# Designing a minibinder against serine acetyltransferase

The target was serine acetyltransferase from Coriobacteriia, possibly a single domain of it.

Target sequence: MNECFKLYKAAHACTKGPKFVRPLAGVFRHLSQFLFACHIGSQAEIGDGCLFQHNGVGCVISEKAVIGKNCEFYQHVTVGTLRGGVPIIEDDVSIGANAVLLGNIVIHKGAKIGAGAVVLCDVPESATAVGVPARIIMTSEM

Starting minibinder: SESLVEMVELIRTMLIDWMIDDYYDRAEFYYETMDEEEAEEEVEEDLEALLFVIEKTNKLTEEIKKEILQ

Co-folded model of the target and the binder:
Amino acid sequence: MNECFKLYKAAHACTKGPKFVRPLAGVFRHLSQFLFACHIGSQAEIGDGCLFQHNGVGCVISEKAVIGKNCEFYQHVTVGTLRGGVPIIEDDVSIGANAVLLGNIVIHKGAKIGAGAVVLCDVPESATAVGVPARIIMTSEM
Amino acid sequence: SESLVEMVELIRTMLIDWMIDDYYDRAEFYYETMDEEEAEEEVEEDLEALLFVIEKTNKLTEEIKKEILQ
């Protein structure tokens, strides 16, 4: 069950709807925080098919984030601002538990982010990023 | 009963607090993503909507409390 993402979709839809429905975005976003300890910004653009493991417990996703389709987020992932920039995450990206992605960077299609990684640079398509600060490795090196 | 009325009041305040908090978060988003004149217009529209929904929430919760106390 991916209920935190359903609440995100409801909140997001409220931000795009008629003026007098917009305050309800706050209800859906806060309900996700209340029920799941999950903060997904209502203004974030997140594609279909994304899965938040454990209902996104401990996740914080910036309002300015742009996330593609079919991404997977483990618990306690941060997608946040650094120096005014916020990450763009392309399709089919998998992000391990406790990873922190910050700033004006691009996580390209199919990339994998290792658990606990602090990612401050672009990650190439299908590459793996691990460590603090993250370094890029090609698949299977870990 | 008294405890049911208190529960309705708790829910009312929680919903209102959530909507107010989000209003400020959205205002911040507007000022970060559009020019100042556009952001000011969106903030004013959001405030009008917020006050309208708060009024409806208060009205509904008063009706519910009256039903409880019958």

Every structure and binding effect described here was computed, and none was measured.

## The face opposite target F20, P23 and V27

The first design combined M19A+L50I+F52H, and predicted binding went sharply downward. In the starting binder, M19 on helix 1 lay against target P23 and V27. On helix 2, F52 rested on target F20, and L50 grazed target P23. The mutant could not be placed on the target with confidence. Shortening the methionine and making the phenylalanine polar plausibly removed nonpolar cover from this patch, though no one mutation could be blamed. The starting binder remained the incumbent, the best design so far.

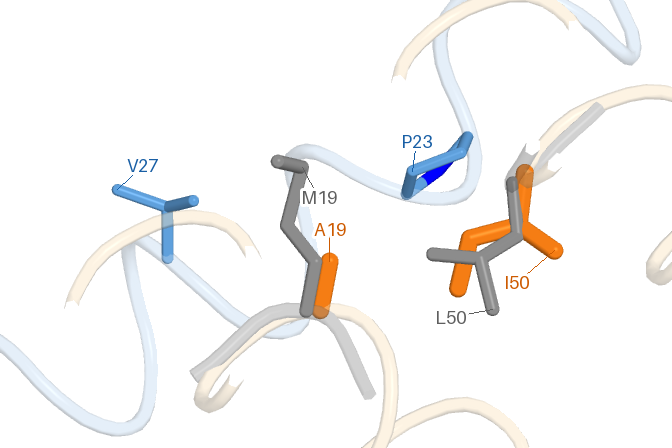
M19A and L50I near target P23 and V27, with old side chains in gray, new ones in orange and target residues in blue. Each close-up shows one of several predicted models, with close polar atoms joined by dashes; the text counts only contacts that most of the models share.

In terms of predicted binding, A49G made the binder superior to the incumbent. Binder A49, on helix 2, had pressed against target K19, F20 and P23, whereas glycine only brushed them. Less contact does not by itself explain a gain, and glycine usually destabilizes a helix. One inference was that even a methyl group held the helix slightly away from the target, and that removing it let the neighbors settle closer. A49G was carried forward.

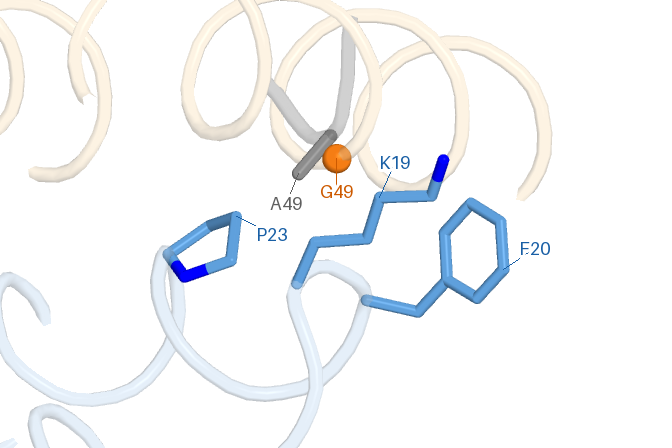
A49G opposite target K19, F20 and P23.

## Helix 1 away from the target

With M7Q+D17L, the binder was expected to bind more tightly. Neither position made lasting contact with the target before or after, so the contacts offered no explanation. Leucine favors a helix more than aspartate does, and the swap removed a charge from an acidic stretch, so the benefit may have been indirect. Both mutations joined the incumbent, their separate contributions unknown.

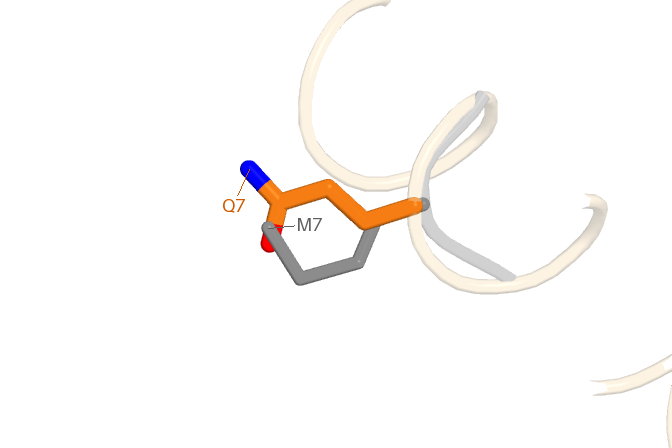
M7Q, with no target residue near enough to be drawn.

For I20T, predicted binding moved in neither direction. Binder position 20 lies between interface residues in the sequence, yet neither isoleucine nor threonine engaged the target steadily. A smaller, more polar side chain was apparently tolerated there, and the incumbent kept I20.

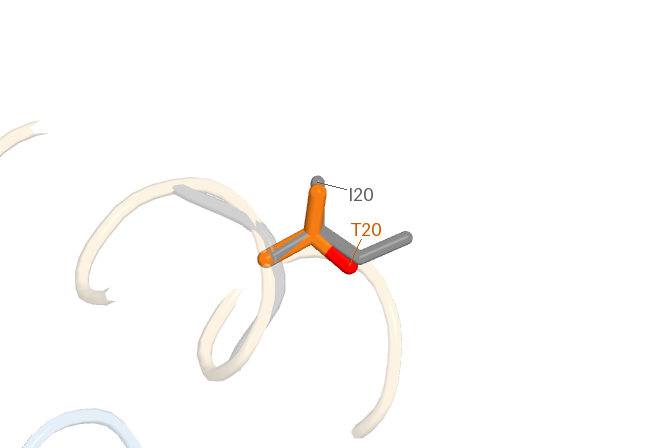
I20T, with no target residue within drawing range.

## The polar rim around target K19, R22 and E63

L4K+E45V+K56L was predicted to make a better binder than the incumbent. Binder positions 4 and 56 stayed clear of the target throughout. E45, on helix 2, had formed a salt bridge with target R22 in the starting design, but in the incumbent it only skimmed target K19 and R22. Valine instead packed against K19, whose long hydrocarbon stem can serve as a nonpolar surface. That made E45V the most visible candidate for the gain, although it was not tested alone. All three mutations were retained.

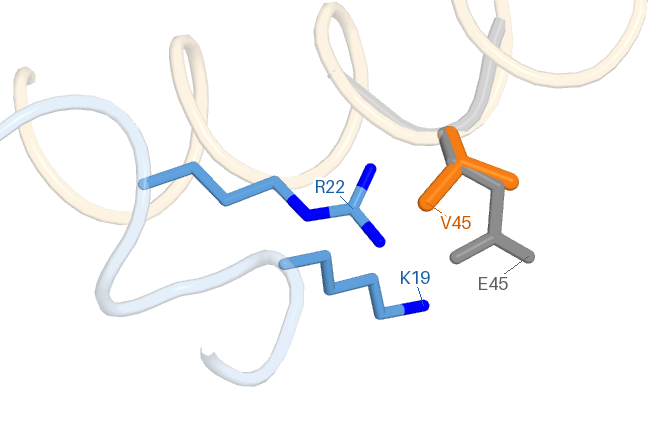
E45V beside target K19 and R22.

With F29T+E48Q, the binder was expected to bind less tightly. The ring of binder F29, on helix 1, had spread across target Q43, E63 and K64, while threonine reached only Q43. On helix 2, the salt bridge from binder E48 to target K19 became a hydrogen bond. Binder R26 gained contact with target Q43, but binder D22 and D25 now sat near the like-charged target E63. Lost ring packing and charge repulsion were both plausible costs, and the incumbent stood.

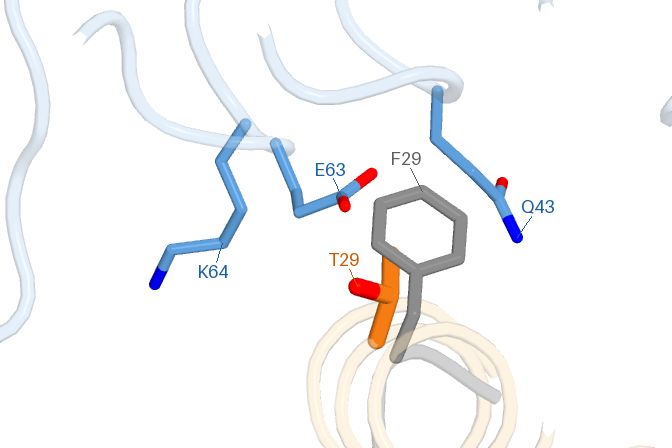
F29T facing target Q43, E63 and K64.

E48I left predicted binding essentially level. Isoleucine gave up the salt bridge to target K19 and leaned on that lysine instead. An exposed salt bridge competes with water and often contributes little, so nonpolar contact may have been a fair exchange. This also hinted that F29T had been the costlier half of the previous design. The incumbent kept E48.

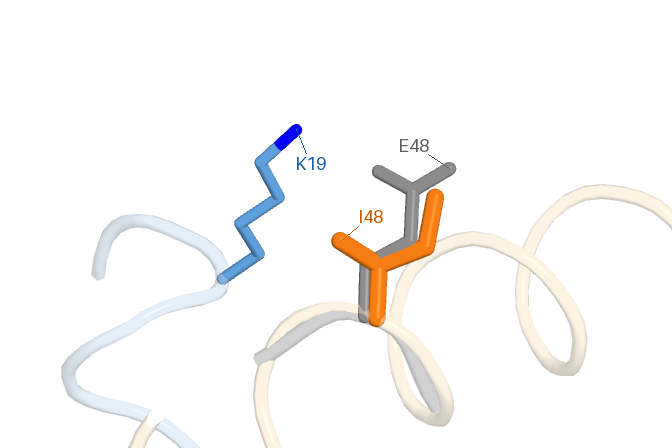
E48I next to target K19.

By prediction, D46A made the binder inferior to the incumbent. Binder D46, on helix 2, had formed a salt bridge with target R22, and alanine made no persistent contact. The effects spread: binder L50, which in the incumbent packed on target P23, lost that contact, binder D22 lost its hydrogen bond to the backbone of target G26, and binder D25 approached target E63. Unlike the charge at position 48, this one seemed to help position both helices. D46 stayed.

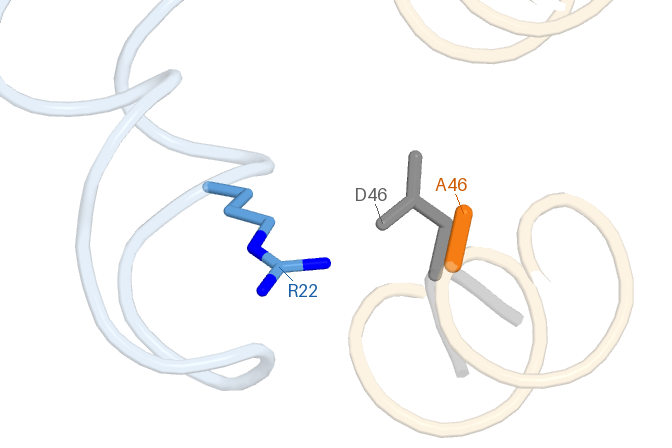
D46A opposite target R22.

With L17D+V45E+G49A, which undid three earlier mutations, the binder was expected to bind far less tightly. Binder position 17 remained out of contact, and E45 only grazed target K19 and R22 where valine had packed on K19. A49 regained contact with target F20 and P23, but binder V53 lost the contact it had with F20 in the incumbent. This fitted the idea of the methyl group as a spacer, gaining contact locally at a neighbor's expense. The reversions were discarded.

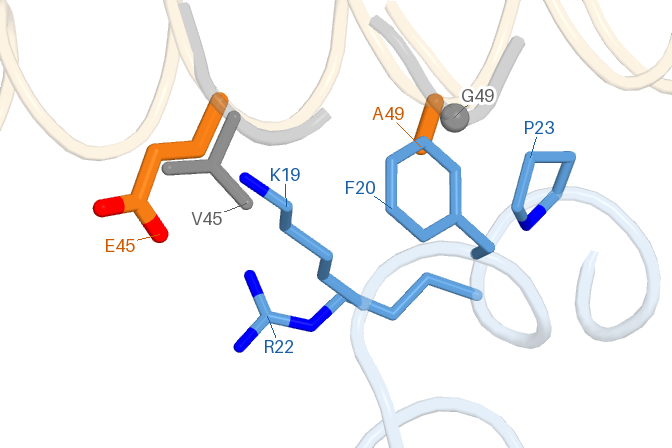
G49A and V45E with target K19, F20, R22 and P23.

## The central contacts of both helices

For F29Q+Y30I+L50P, the predicted direction was steeply downward. In the incumbent, binder F29 covered target Q43, E63 and K64, binder Y30 lightly touched target R22 and Q43, and binder L50 sat on target P23. No reliable arrangement of the mutant complex emerged. Proline lacks the backbone NH needed for helical hydrogen bonding and may have distorted helix 2, but the loss of both aromatic rings could also have contributed. The incumbent was unchanged.

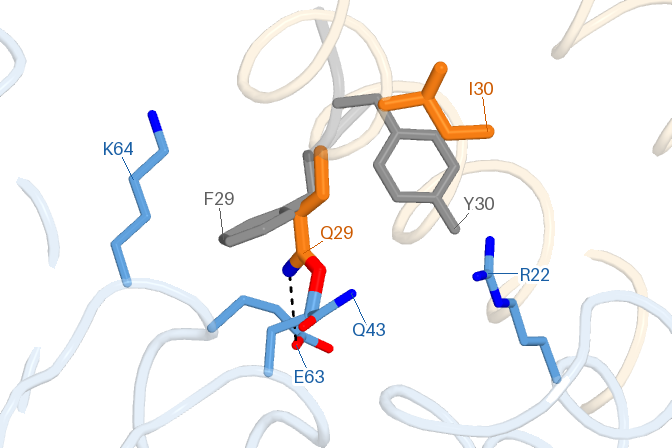
F29Q and Y30I near target R22, Q43, E63 and K64.

L50Q alone made the binder a weaker predicted partner than the incumbent. Leucine had packed against the nonpolar ring of target P23, whereas glutamine made only glancing contact with P23 and K19. Binder Y30 gained a hydrogen bond to target R22, but binder D22 and D25 again came close to target E63. Since glutamine suits a helix well, the loss probably reflected poorer hydrophobic packing. L50 was kept.

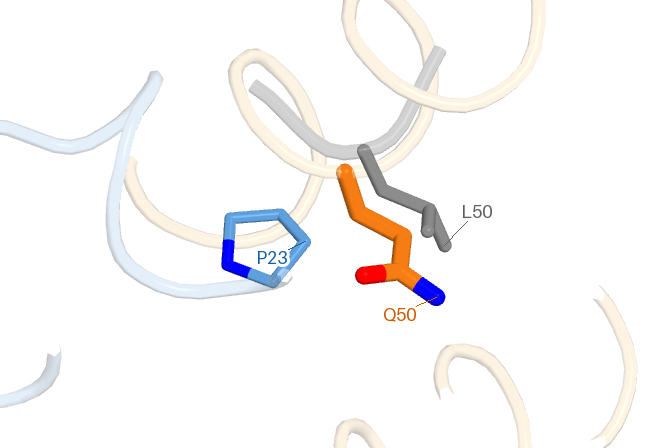
L50Q beside target P23.

With W18T+D25Q, much weaker binding was expected. Binder W18, on helix 1, had spanned target V27, H30, L31 and F34. Threonine touched G26, V27 and H30 but fell short of L31 and F34. The salt bridge from binder D25 to target R29 became a hydrogen bond, while binder M19 lost its packing on target V27 and binder D21 its packing on target H30. The tryptophan looked like a hydrophobic anchor, though its share of the loss was not isolated. Neither mutation was adopted.

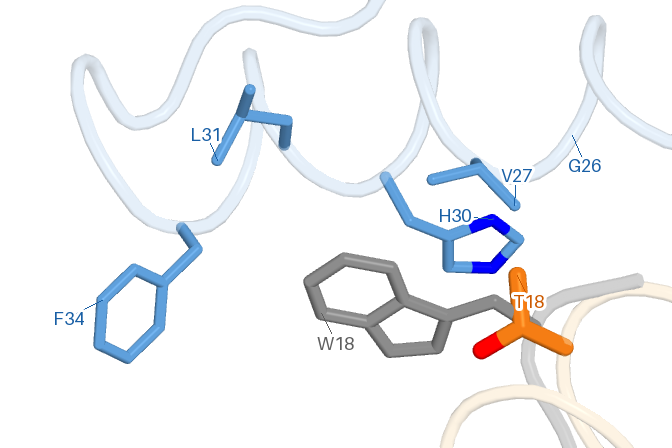
W18T against target G26, V27, H30, L31 and F34.

D46F+E48Q+V53W sent predicted binding downward. Binder F46 lay on target R22 and P23 in place of the salt bridge, and Q48 hydrogen-bonded to target K19. Where valine had packed on target F20 and P23, W53 packed on P23 and L24 and hydrogen-bonded to the F20 backbone. Binder R26 left target R22 for a salt bridge with target E63, binder D25 neared that same glutamate, and binder L50 came off target P23. The bulky rings apparently made new contacts by disturbing existing ones, and the incumbent held.

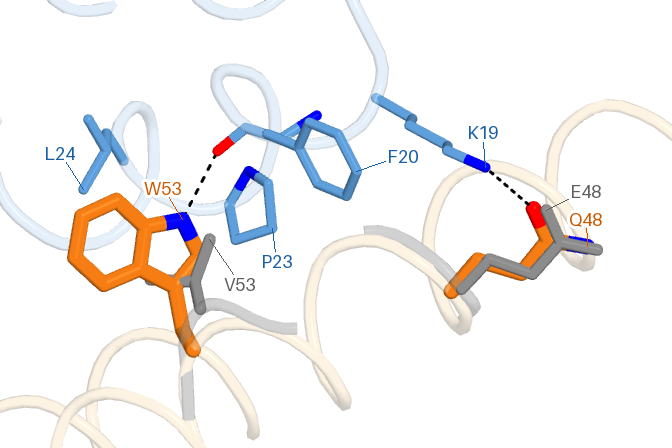
V53W and E48Q with target K19, F20, P23 and L24.

## The charged and close-fitting positions around target K19 to H30

In modelled binding, V45E+G49A+L56K fell below the incumbent. Binder position 56 touched the target as neither leucine nor lysine, and E45 again exchanged firm packing on target K19 for slight contact with K19 and R22. A49 and E48 both settled against target F20, with A49 also on P23, but binder L50 lost P23 and binder V53 lost F20. Restoring the alanine had once more coincided with poorer packing farther along helix 2. These reversions were dropped.

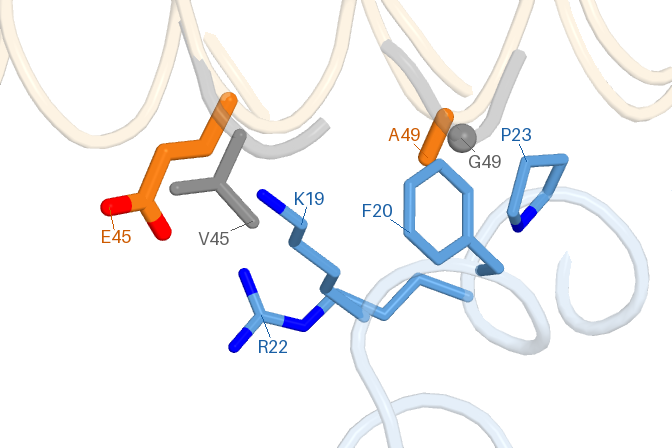
G49A and V45E facing target K19, F20, R22 and P23.

With D21W+D25Q+R26E, the binder was expected to bind far more weakly. On helix 1, D21 and D25 had both formed salt bridges with target R29, and D21 had also hydrogen-bonded to and packed on target H30. Neither replacement held any steady contact. Binder R26 had rested on target R22, whereas E26 met target Q33 as the whole binder shifted. The hydrogen bond from binder D22 to target G26 and the packing of binder L50 on target P23 also vanished. The acidic cluster probably helped fix the binder's position, although the charge reversal at 26 may have mattered too. The incumbent remained.

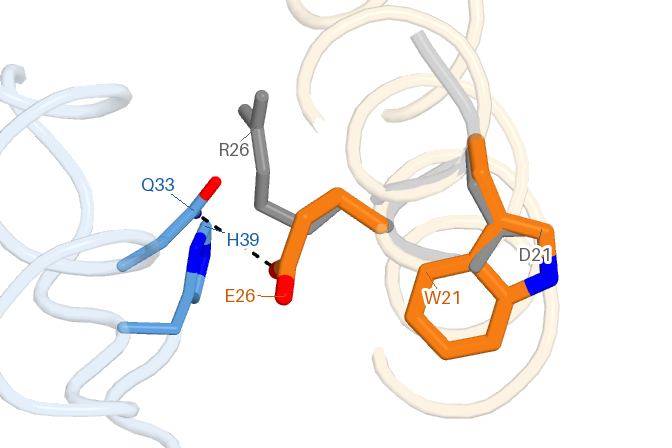
R26E and D21W with target Q33 and H39, the old binder laid onto the new pose.

For M19V+D22R+G49Q, predicted binding dropped a long way. In the incumbent, binder M19 covered target P23 and V27, and binder D22 nestled against target G26, hydrogen-bonding to its backbone while forming a salt bridge with target R29. The mutant had no trustworthy placement. Each mutation suggested a problem: valine has less reach than methionine, arginine would face another positive charge, and glutamine added bulk where even alanine seemed crowded. Their effects could not be separated, and none was kept.

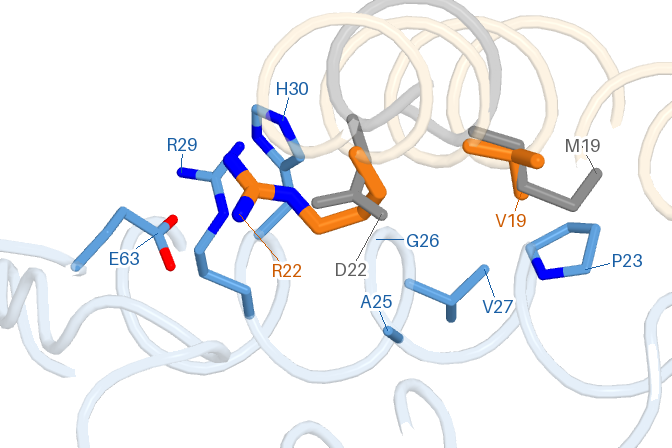
D22R and M19V near target P23, A25, G26, V27, R29, H30 and E63, the variant laid onto the earlier design's pose.

L17D+V45E was predicted to make the binder inferior to the incumbent. Binder position 17 still made no steady contact. E45 replaced valine's packing on target K19 with a salt bridge to target R22, yet the design lost ground, so at least one of L17 and V45 was useful. The decline was smaller than with L17D+V45E+G49A, which independently supported glycine at 49. The incumbent was retained.

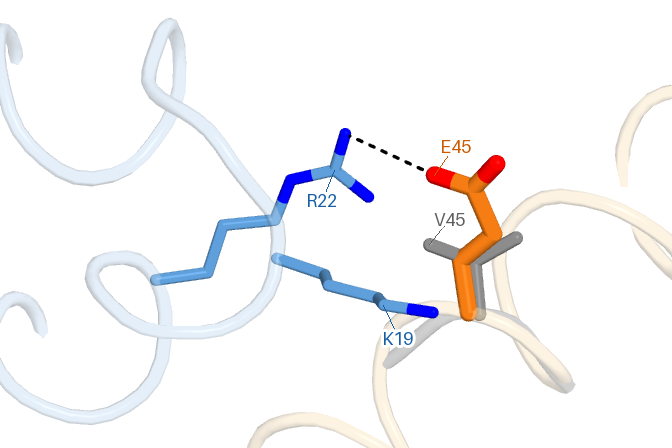
V45E with target K19 and R22.

## What the target wants from a binder

The best design carried L4K+M7Q+D17L+E45V+A49G+K56L. It was predicted to bind far better than the starting binder, with a confidently modelled interface.

Final sequence: SESKVEQVELIRTMLILWMIDDYYDRAEFYYETMDEEEAEEEVEVDLEGLLFVIELTNKLTEEIKKEILQ

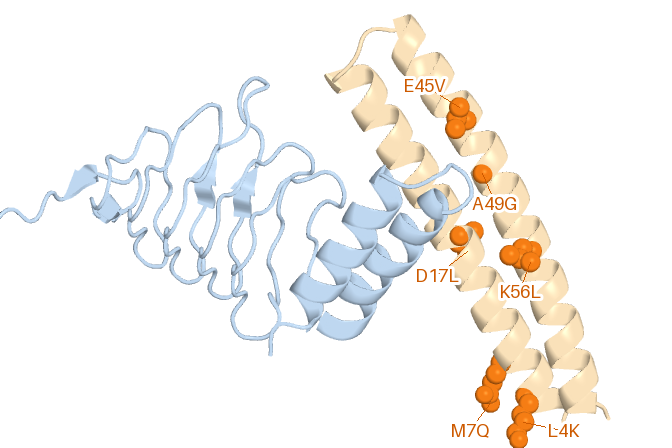
The whole final complex, with the target in pale blue, the binder in pale orange and side chains that differ from the start as orange spheres.

On helix 1, the predictions favored large nonpolar side chains: W18 across target V27, H30, L31 and F34, M19 on target P23 and V27, and F29 over target Q43, E63 and K64. They also favored keeping the acidic binder residues D21, D22 and D25 around target R29. All of these were changed only in combinations, so their individual weights remained uncertain. Binder L15, T33 and E42 also made contacts but were never varied.

On helix 2, single mutations gave clearer guidance. The predictions favored aspartate at 46 for target R22, glycine at 49, and hydrophobic leucine at 50 for target P23. Binder F52 and V53 completed the cover over target F20 and P23. Target K19 accepted either glutamate or isoleucine at binder position 48, while valine at 45 and leucine at the noncontacting position 17 were favored as a pair.

The predictions argued against a side chain at 49, shrinking the hydrophobic anchors, stripping the acids that face target R22 and R29, and putting proline within helix 2. Several weaker designs also brought binder acids close to target E63. Extra bulk or a new salt bridge did not guarantee a gain, and the modelled interface fared best when both helices kept their close fit around target F20, P23 and V27.